Biochemist: The site on this bacterial plasmid stabilization system protein is mostly helical, with hydrophobic side chains lying among many charged ones. How does a nanobody cover the greasy parts while accommodating the charges?

The target sequence: MNVEFLDIAERELDDAFKYYDGIYKGLGLRFIAELESSIERIKLHPAAWQKASSVTHKCLLNRFPYSIIYQIKGDLLLVVAIASSHQRPNYWTNRTSS

The starting nanobody: EVQLLESGGGEVQPGGSLRLSCAASGFTYRNPLESWYRQAPGKQREWVSIIKLLIRDLYAESVKGRFTISRDNAKNTLYLQMSSLRAEDTAVYYCARFVRSDDGSDDEDGTVYWGQGTLVTVKP

Co-folded model of the target and the binder:
């Protein structure tokens, strides 16, 4: 299964990394590592995670207040958002294509 | 024993190039997350570049287009190819590696390891 990020989701990831690494150096690396590990768990059972909309699923990270919002498109896992728990719920819903 | 050893630093003229190396020993090769940081005299250590497994490599805005991160898995070595060097690139360069500790852990715990650094001096 192939993984791709929307450009805006990649920017959210990069921003979160910079935020955590700015707290202390190396914390951003821990965030990235947990994100990548969570994506590998999603790939094992892509449809088993909680629905976030009719076409998306949500995987909450264990140690960071962030969720991976993704869509399954055949053999593609499309990451739509790297969503802070402090953001308005469902702020990313206009990113899914019909 | 886990060790990271940077090399390849030195003095260079503005506009010059250097390739830094970070040799790793005592690590497993599973899902390494590797990066370069730098620390200029009197400044805080700052992030330079990260090699990522699932998405594109990331660069600090100040080095985009001039620096390239890469990895040789057979040698367990991380590289930073630096070009178009400027005086503001003068710093001690550190590699860092996040190593997950899956054994005996219920969480996605791990440790960030740091090398001792290699000095890059860009002459005025």
């Amino acid at each position: 299964m192939n993984v791709e990020f929307l450009d805006i989701a990649e920017r959210e990831l990069d921003d979160a990394f910079k935020y955590y690494d700015g707290i202390y150096k190396g914390l951003g690396l821990r965030f990235i590592a947990e994100l990548e590990s969570s994506i590998e768990r999603i790939k094992l059972h892509p449809a088993a995670w909680q629905k976030a909309s009719s076409v998306t699923h949500k995987c909450l990270l264990n140690r960071f207040p962030y969720s991976i919002i993704y869509q399954i498109k055949g053999d593609l896992l499309l990451v739509v958002a790297i969503a802070s728990s402090h953001q308005r719920p469902n702020y990313w819903t206009n990113r899914t294509s019909s | 024993e886990v060790q990271l050893l940077e090399s390849g630093g030195g003095e260079v003229q503005p506009g010059g190039s250097l390739r830094l190396s970070c040799a790793a020993s005592g690590f497993t090769y599973r899902n390494p997350l590797e990066s370069w940081y730098r620390q200029a005299p009197g400044k805080q250590r700052e992030w330079v570049s990260i090699i990522k497994l699932l998405i594109r490599d990331l660069y600090a805005e100040s080095v985009k287009g001039r620096f390239t991160i890469s990895r040789d898995n057979a040698k367990n070595t991380l590289y930073l190819q630096m070009s178009s060097l400027r005086a503001e690139d003068t710093a001690v360069y550190y590699c860092a590696r996040f190593v997950r500790s899956d054994d005996g852990s219920d969480d996605e715990d791990g440790t960030v390891y740091w090398g001792q650094g290699t000095l890059v001096t860009v002459k005025p």

Structural biologist: We can follow that through mutations, each made on the best design so far, the incumbent. All structures and binding outcomes here are computed, and none is measured. Residues are numbered sequentially along each chain, not by an antibody scheme.

Biochemist: In the first trial, is S35T+L58Q bad news for binding?

Structural biologist: Yes, predicted binding is weaker, so the starting design stays. In CDR1, Thr35 rests against target Leu29, which serine only grazes. In CDR2, Gln58 gains a hydrogen bond to target Glu10 and stays against Asp14, but loses leucine's contact with Phe17. Binder Lys52 also leaves target Ile32. Reduced hydrophobic contact may be the cost, though neither mutation can be blamed alone.

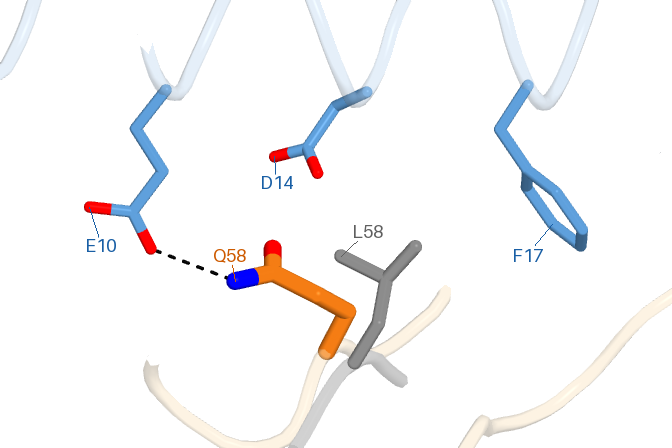
L58Q, with the old side chain in gray, the new one in orange, and target Glu10, Asp14 and Phe17 in blue. These views use one predicted model apiece and draw its polar contacts as dashes; the discussion ignores those that don't recur across predictions.

Biochemist: Does D109R weaken or strengthen the grip on the target?

Structural biologist: Neither, the modelled grip is essentially unchanged, and the incumbent stays. Asp109 in CDR3 forms a salt bridge with target Arg63, whereas arginine puts two positive charges close together. Tolerating that reversal suggests the bridge contributes little, perhaps because water screens it.

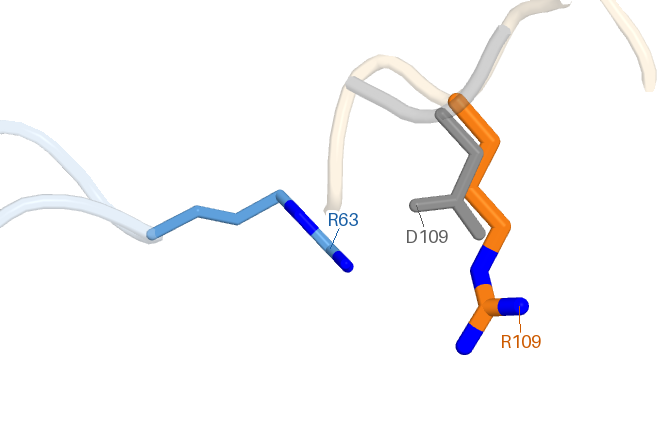
D109R beside target Arg63.

Biochemist: After I55V+D106Y, does binding go down?

Structural biologist: No, it is predicted to go up, and this becomes the incumbent. In CDR2, Val55 keeps isoleucine's contact with target Phe5 and trades Leu13 for Glu10. In CDR3, Asp106 has no stable partner, while Tyr106 lies against target Ser37. The ring may add useful buried surface, but the mutations arrive together, so the credit belongs to the pair.

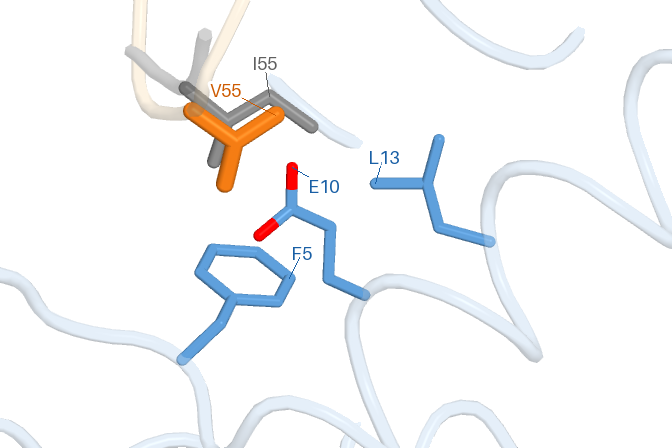
I55V with target Phe5, Glu10 and Leu13.

Biochemist: How does G110L rate: helps, hurts or neutral?

Structural biologist: It hurts predicted binding badly and is dropped. Both glycine and leucine at this CDR3 position make a backbone hydrogen bond to target Arg30. The bridge from binder Asp109 to target Arg63 disappears, but D109R suggests that matters little. The contacts leave the drop unexplained; possibly the loop needs glycine's small size or backbone freedom.

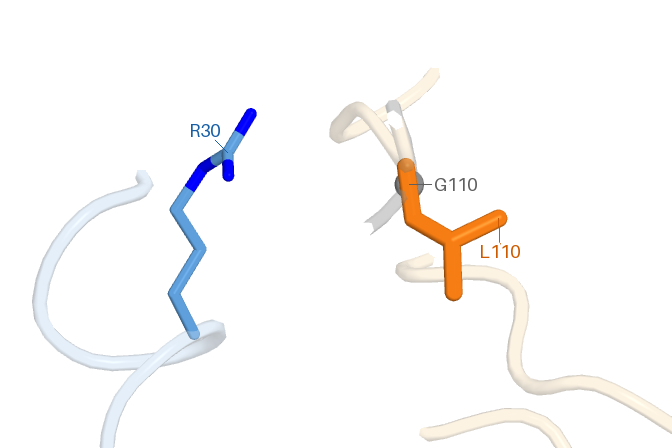
G110L beside target Arg30.

Biochemist: Does L33Y leave affinity intact?

Structural biologist: No, computed affinity drops, and the incumbent stands. Leu33 in CDR1 sits against target Leu29 and Ile32, while tyrosine retains only Ile32. My inference is that a bulky ring with a polar tip fits poorly against this hydrophobic stretch of helix.

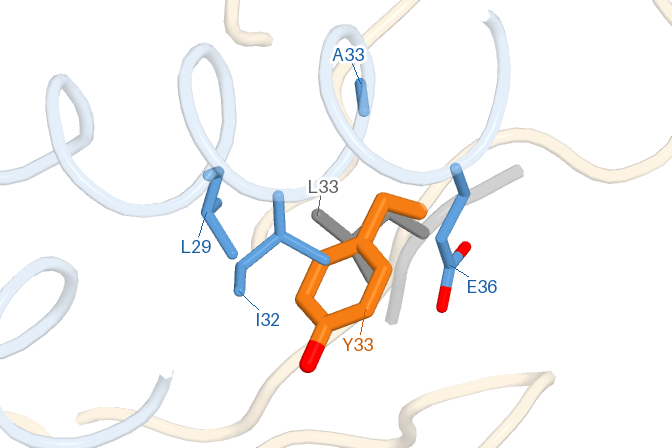
L33Y with target Leu29, Ile32, Ala33 and Glu36.

Biochemist: Does T111S do anything to binding at all?

Structural biologist: Not really, it is predicted to be neutral and is not kept. Threonine and serine at this CDR3 position both just brush target Arg30, so threonine's extra methyl group seems to do little at the interface.

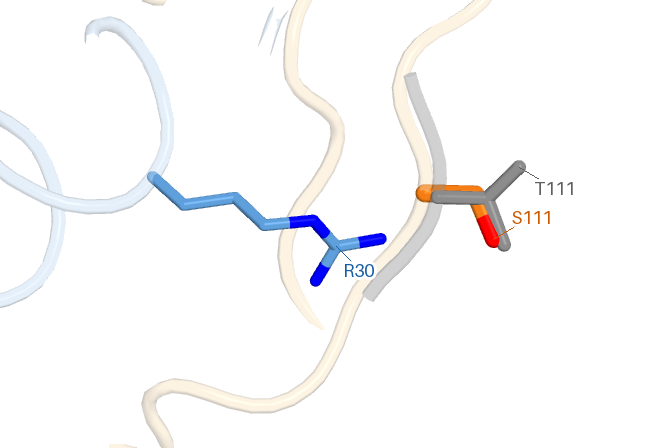
T111S beside target Arg30.

Biochemist: Is V112R bad news for the binder?

Structural biologist: Yes, expected binding is far weaker, so valine stays. Val112 in CDR3 nestles against Gly26 in a target loop, while arginine only skims Lys25 and Gly26. Binder Tyr37, Asp109 and Gly110 also lose their respective contacts with target Lys25, Arg63 and Arg30. A long cation near a lysine, replacing a compact hydrophobic group, plausibly unsettles the whole neighbourhood.

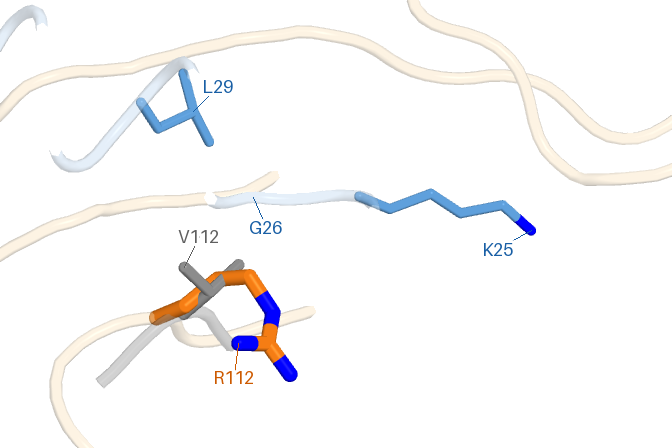
V112R with target Lys25, Gly26 and Leu29.

Biochemist: Does T111W loosen or tighten the grip?

Structural biologist: Neither, the computed grip is about the same, and the incumbent remains. Even tryptophan makes no more than threonine's glancing contact with target Arg30. With both a smaller and a much larger residue tolerated, this side chain probably points away from the target.

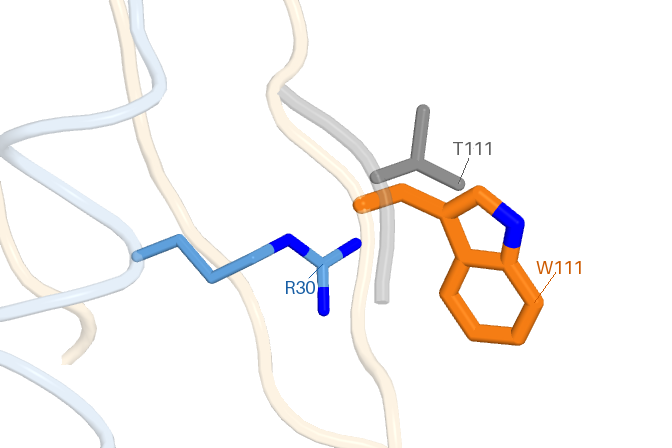
T111W beside target Arg30.

Biochemist: With E108D, does binding fall?

Structural biologist: No, it stays level in the prediction, and the mutation is not adopted. Glu108 in CDR3 forms a salt bridge with target Arg41 but also lies against the like-charged Glu34. The shorter aspartate gives up both and scarcely reaches target Arg63. Losing an attraction and a repulsion together may roughly cancel.

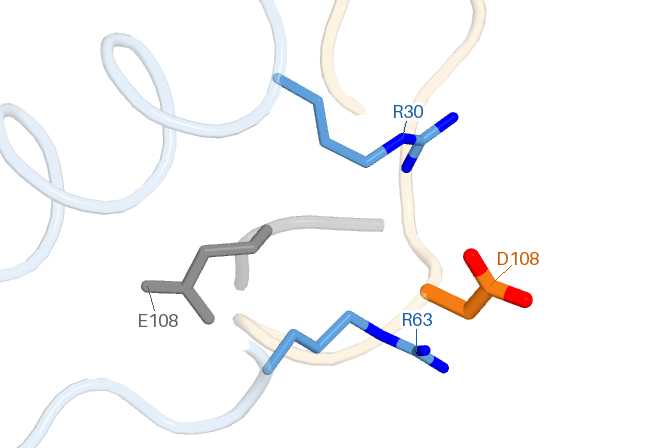
E108D with target Arg30 and Arg63, the old binder laid onto the new pose.

Biochemist: Is L54F helpful, harmful or neutral?

Structural biologist: Helpful to predicted binding, and it joins the incumbent. Leu54 in CDR2 touches target Glu36 and Ile39. Phenylalanine keeps both and adds Val3, Phe5 and Glu40. The larger ring appears to span the space between the target's helix and strand, covering hydrophobic surface that leucine misses.

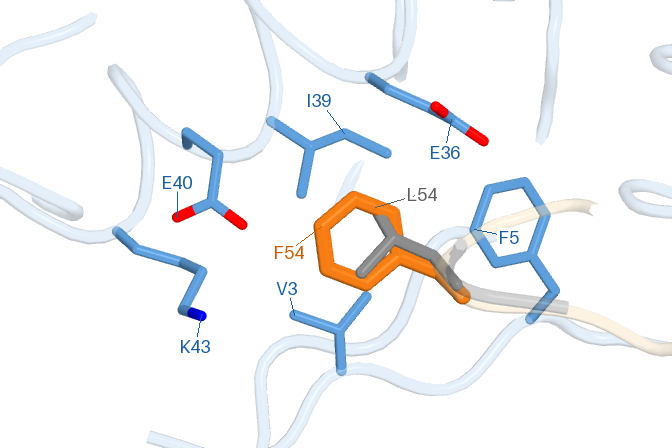
L54F among target Val3, Phe5, Glu36, Ile39, Glu40 and Lys43.

Biochemist: Does affinity survive S105D intact?

Structural biologist: Yes, modelled affinity is intact but no better, so serine stays. Neither residue at this CDR3 position makes a lasting contact with the target, which presumably leaves the added charge little to act on.

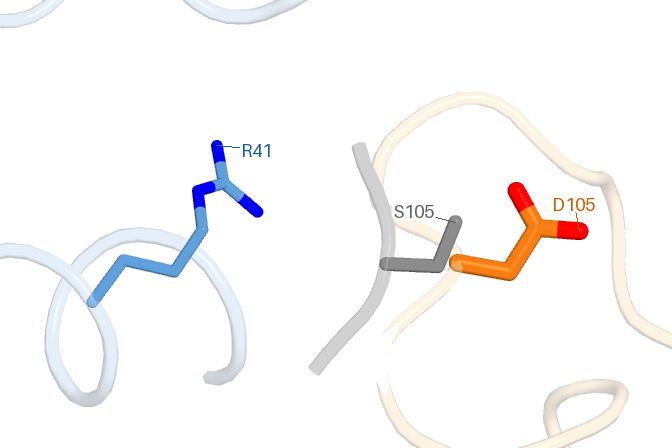
S105D shown with target Arg41.

Biochemist: Does Y106W+D109W make any difference to binding?

Structural biologist: Not really, the pair is computed to be neutral and is set aside. In the incumbent, Tyr106 now lies against target Arg41 and has a backbone hydrogen bond with Asn62; Trp106 meets Ser37 and Glu40 instead. Binder Trp109 replaces the salt bridge with packing against target Arg30, Arg63 and Phe64. Gains may offset losses, so extra aromatic contact is no guarantee of improvement.

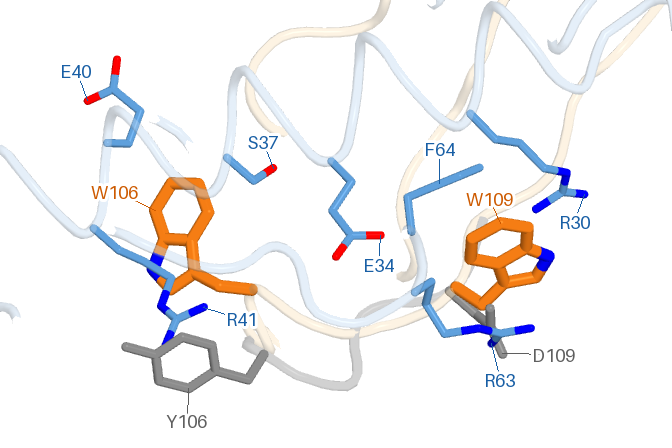
Y106W+D109W with target Arg30, Ser37, Glu40, Arg41, Arg63 and Phe64, the old binder laid onto the new pose.

Biochemist: Is D109Y bad news, then?

Structural biologist: No, neither good nor bad in the prediction, and the incumbent holds. Tyrosine gives up the bridge to target Arg63 and finds no consistent partner, while binder Val112 picks up target Leu29. Once again that salt bridge looks dispensable.

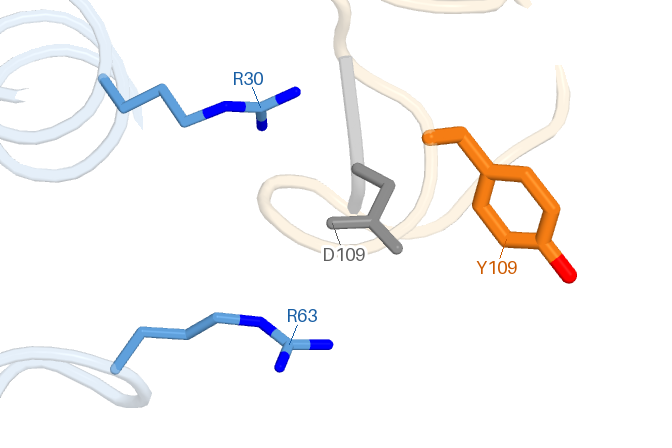
D109Y with target Arg30 and Arg63.

Biochemist: Does V55K weaken or strengthen the hold on the target?

Structural biologist: It greatly weakens the predicted hold and is rejected. Binder Val55 rests on target Phe5 and Glu10, whereas lysine merely grazes Val3. Contacts shift around it: binder Leu53 gains target Leu13 and Ile32, and binder Phe54 also gains Leu13. However, binder Lys52 loses its salt bridge to target Asp14 and its contact with Ile32, and binder Tyr37 leaves target Leu29. The cost of burying a charge beside Phe5 may force CDR2 into a poorer arrangement.

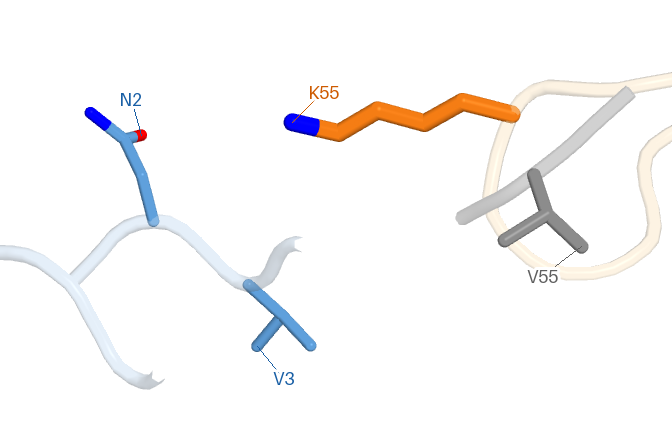
V55K with target Asn2 and Val3, the old binder laid onto the new pose.

Biochemist: After L33A, does binding go down?

Structural biologist: No, predicted binding goes up, making this the incumbent. The binder's alanine keeps contact with target Ile32 and Ala33 but releases Leu29, which binder Ser35 now touches. Binder Tyr37, Trp47 and Leu58 lose contacts with target Leu29, Lys18 and Phe17, respectively, so the contacts alone don't explain the gain. Since tyrosine here fares worse than leucine and alanine better, a small side chain may let the nanobody settle more comfortably against the helix.

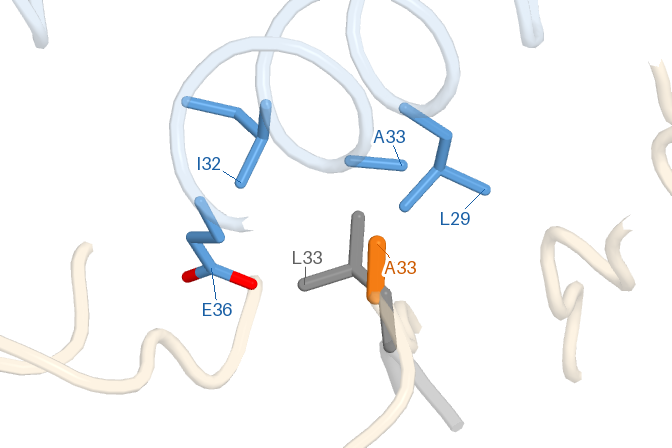
L33A with target Leu29, Ile32, Ala33 and Glu36.

Biochemist: How would you rate L58K: helps, hurts or neutral?

Structural biologist: It hurts computed binding, so leucine stays. Binder Leu58 lies along target Asp14 and Lys18. Lysine keeps the Asp14 contact and adds a salt bridge there, but loses Lys18. The bridge may not repay the cost of stripping water from a charge near another lysine. The trial containing L58Q also fits a preference for a nonpolar residue here, although S35T clouds that comparison.

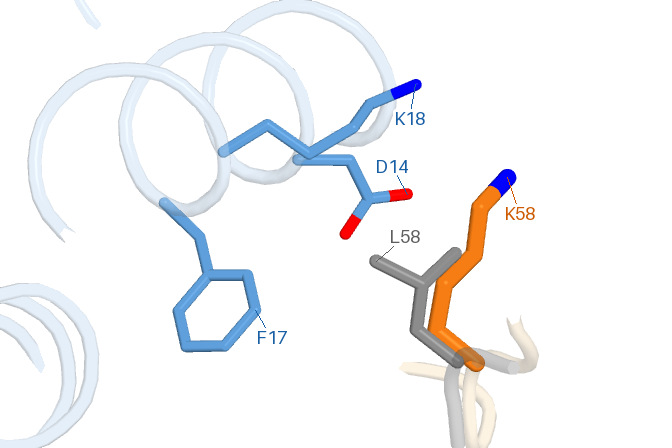
L58K with target Asp14, Phe17 and Lys18.

Biochemist: Which design comes out best overall?

Structural biologist: The one carrying L33A+L54F+I55V+D106Y. It is predicted to bind far better than the starting nanobody, and its interface is modelled with confidence.

Its sequence: EVQLLESGGGEVQPGGSLRLSCAASGFTYRNPAESWYRQAPGKQREWVSIIKLFVRDLYAESVKGRFTISRDNAKNTLYLQMSSLRAEDTAVYYCARFVRSDDGSYDEDGTVYWGQGTLVTVKP

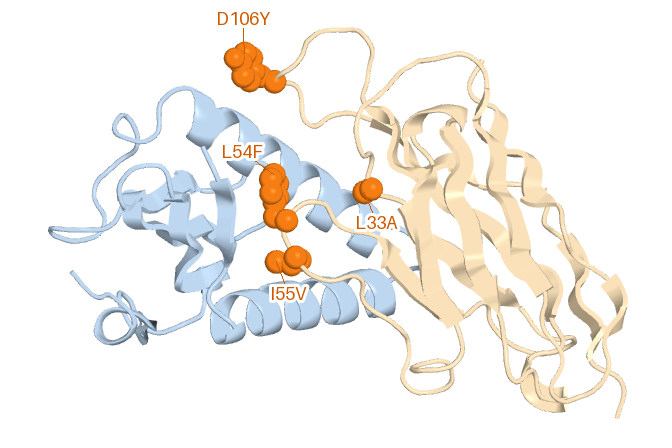
The whole final complex, with the target pale blue, the binder pale orange and the side chains that differ from the start as orange spheres.

Biochemist: So what does this target want from a binder?

Structural biologist: The predictions favor nonpolar side chains sized to their places. That means a small one at binder position 33, against target Ile32 and Ala33, and an aromatic ring at 54, reaching target Val3, Phe5 and Ile39. They favor compact hydrophobic residues at binder positions 55 and 112, facing target Phe5 and Gly26 respectively, along with leucine at 58 and glycine at 110. Binder Val55 and Tyr106 are supported as an improvement only together.

Other binder residues carry contacts that no trial probes directly. Trp47 and Ile50 cover target Phe17, and Phe98 lies on target Arg30 and Ala33. The target's acids find polar partners: Asp14 with binder Lys52, Glu10 with Arg56, Asp21 with Tyr37, and Glu36 with the Leu53 backbone.

The substitutions tried at binder positions 105, 108, 109 and 111 make little predicted difference. What the predictions disfavor is a bulky ring at 33, lysine at 58 and, most strongly, leucine at 110 or a long, positively charged side chain at 55 or 112.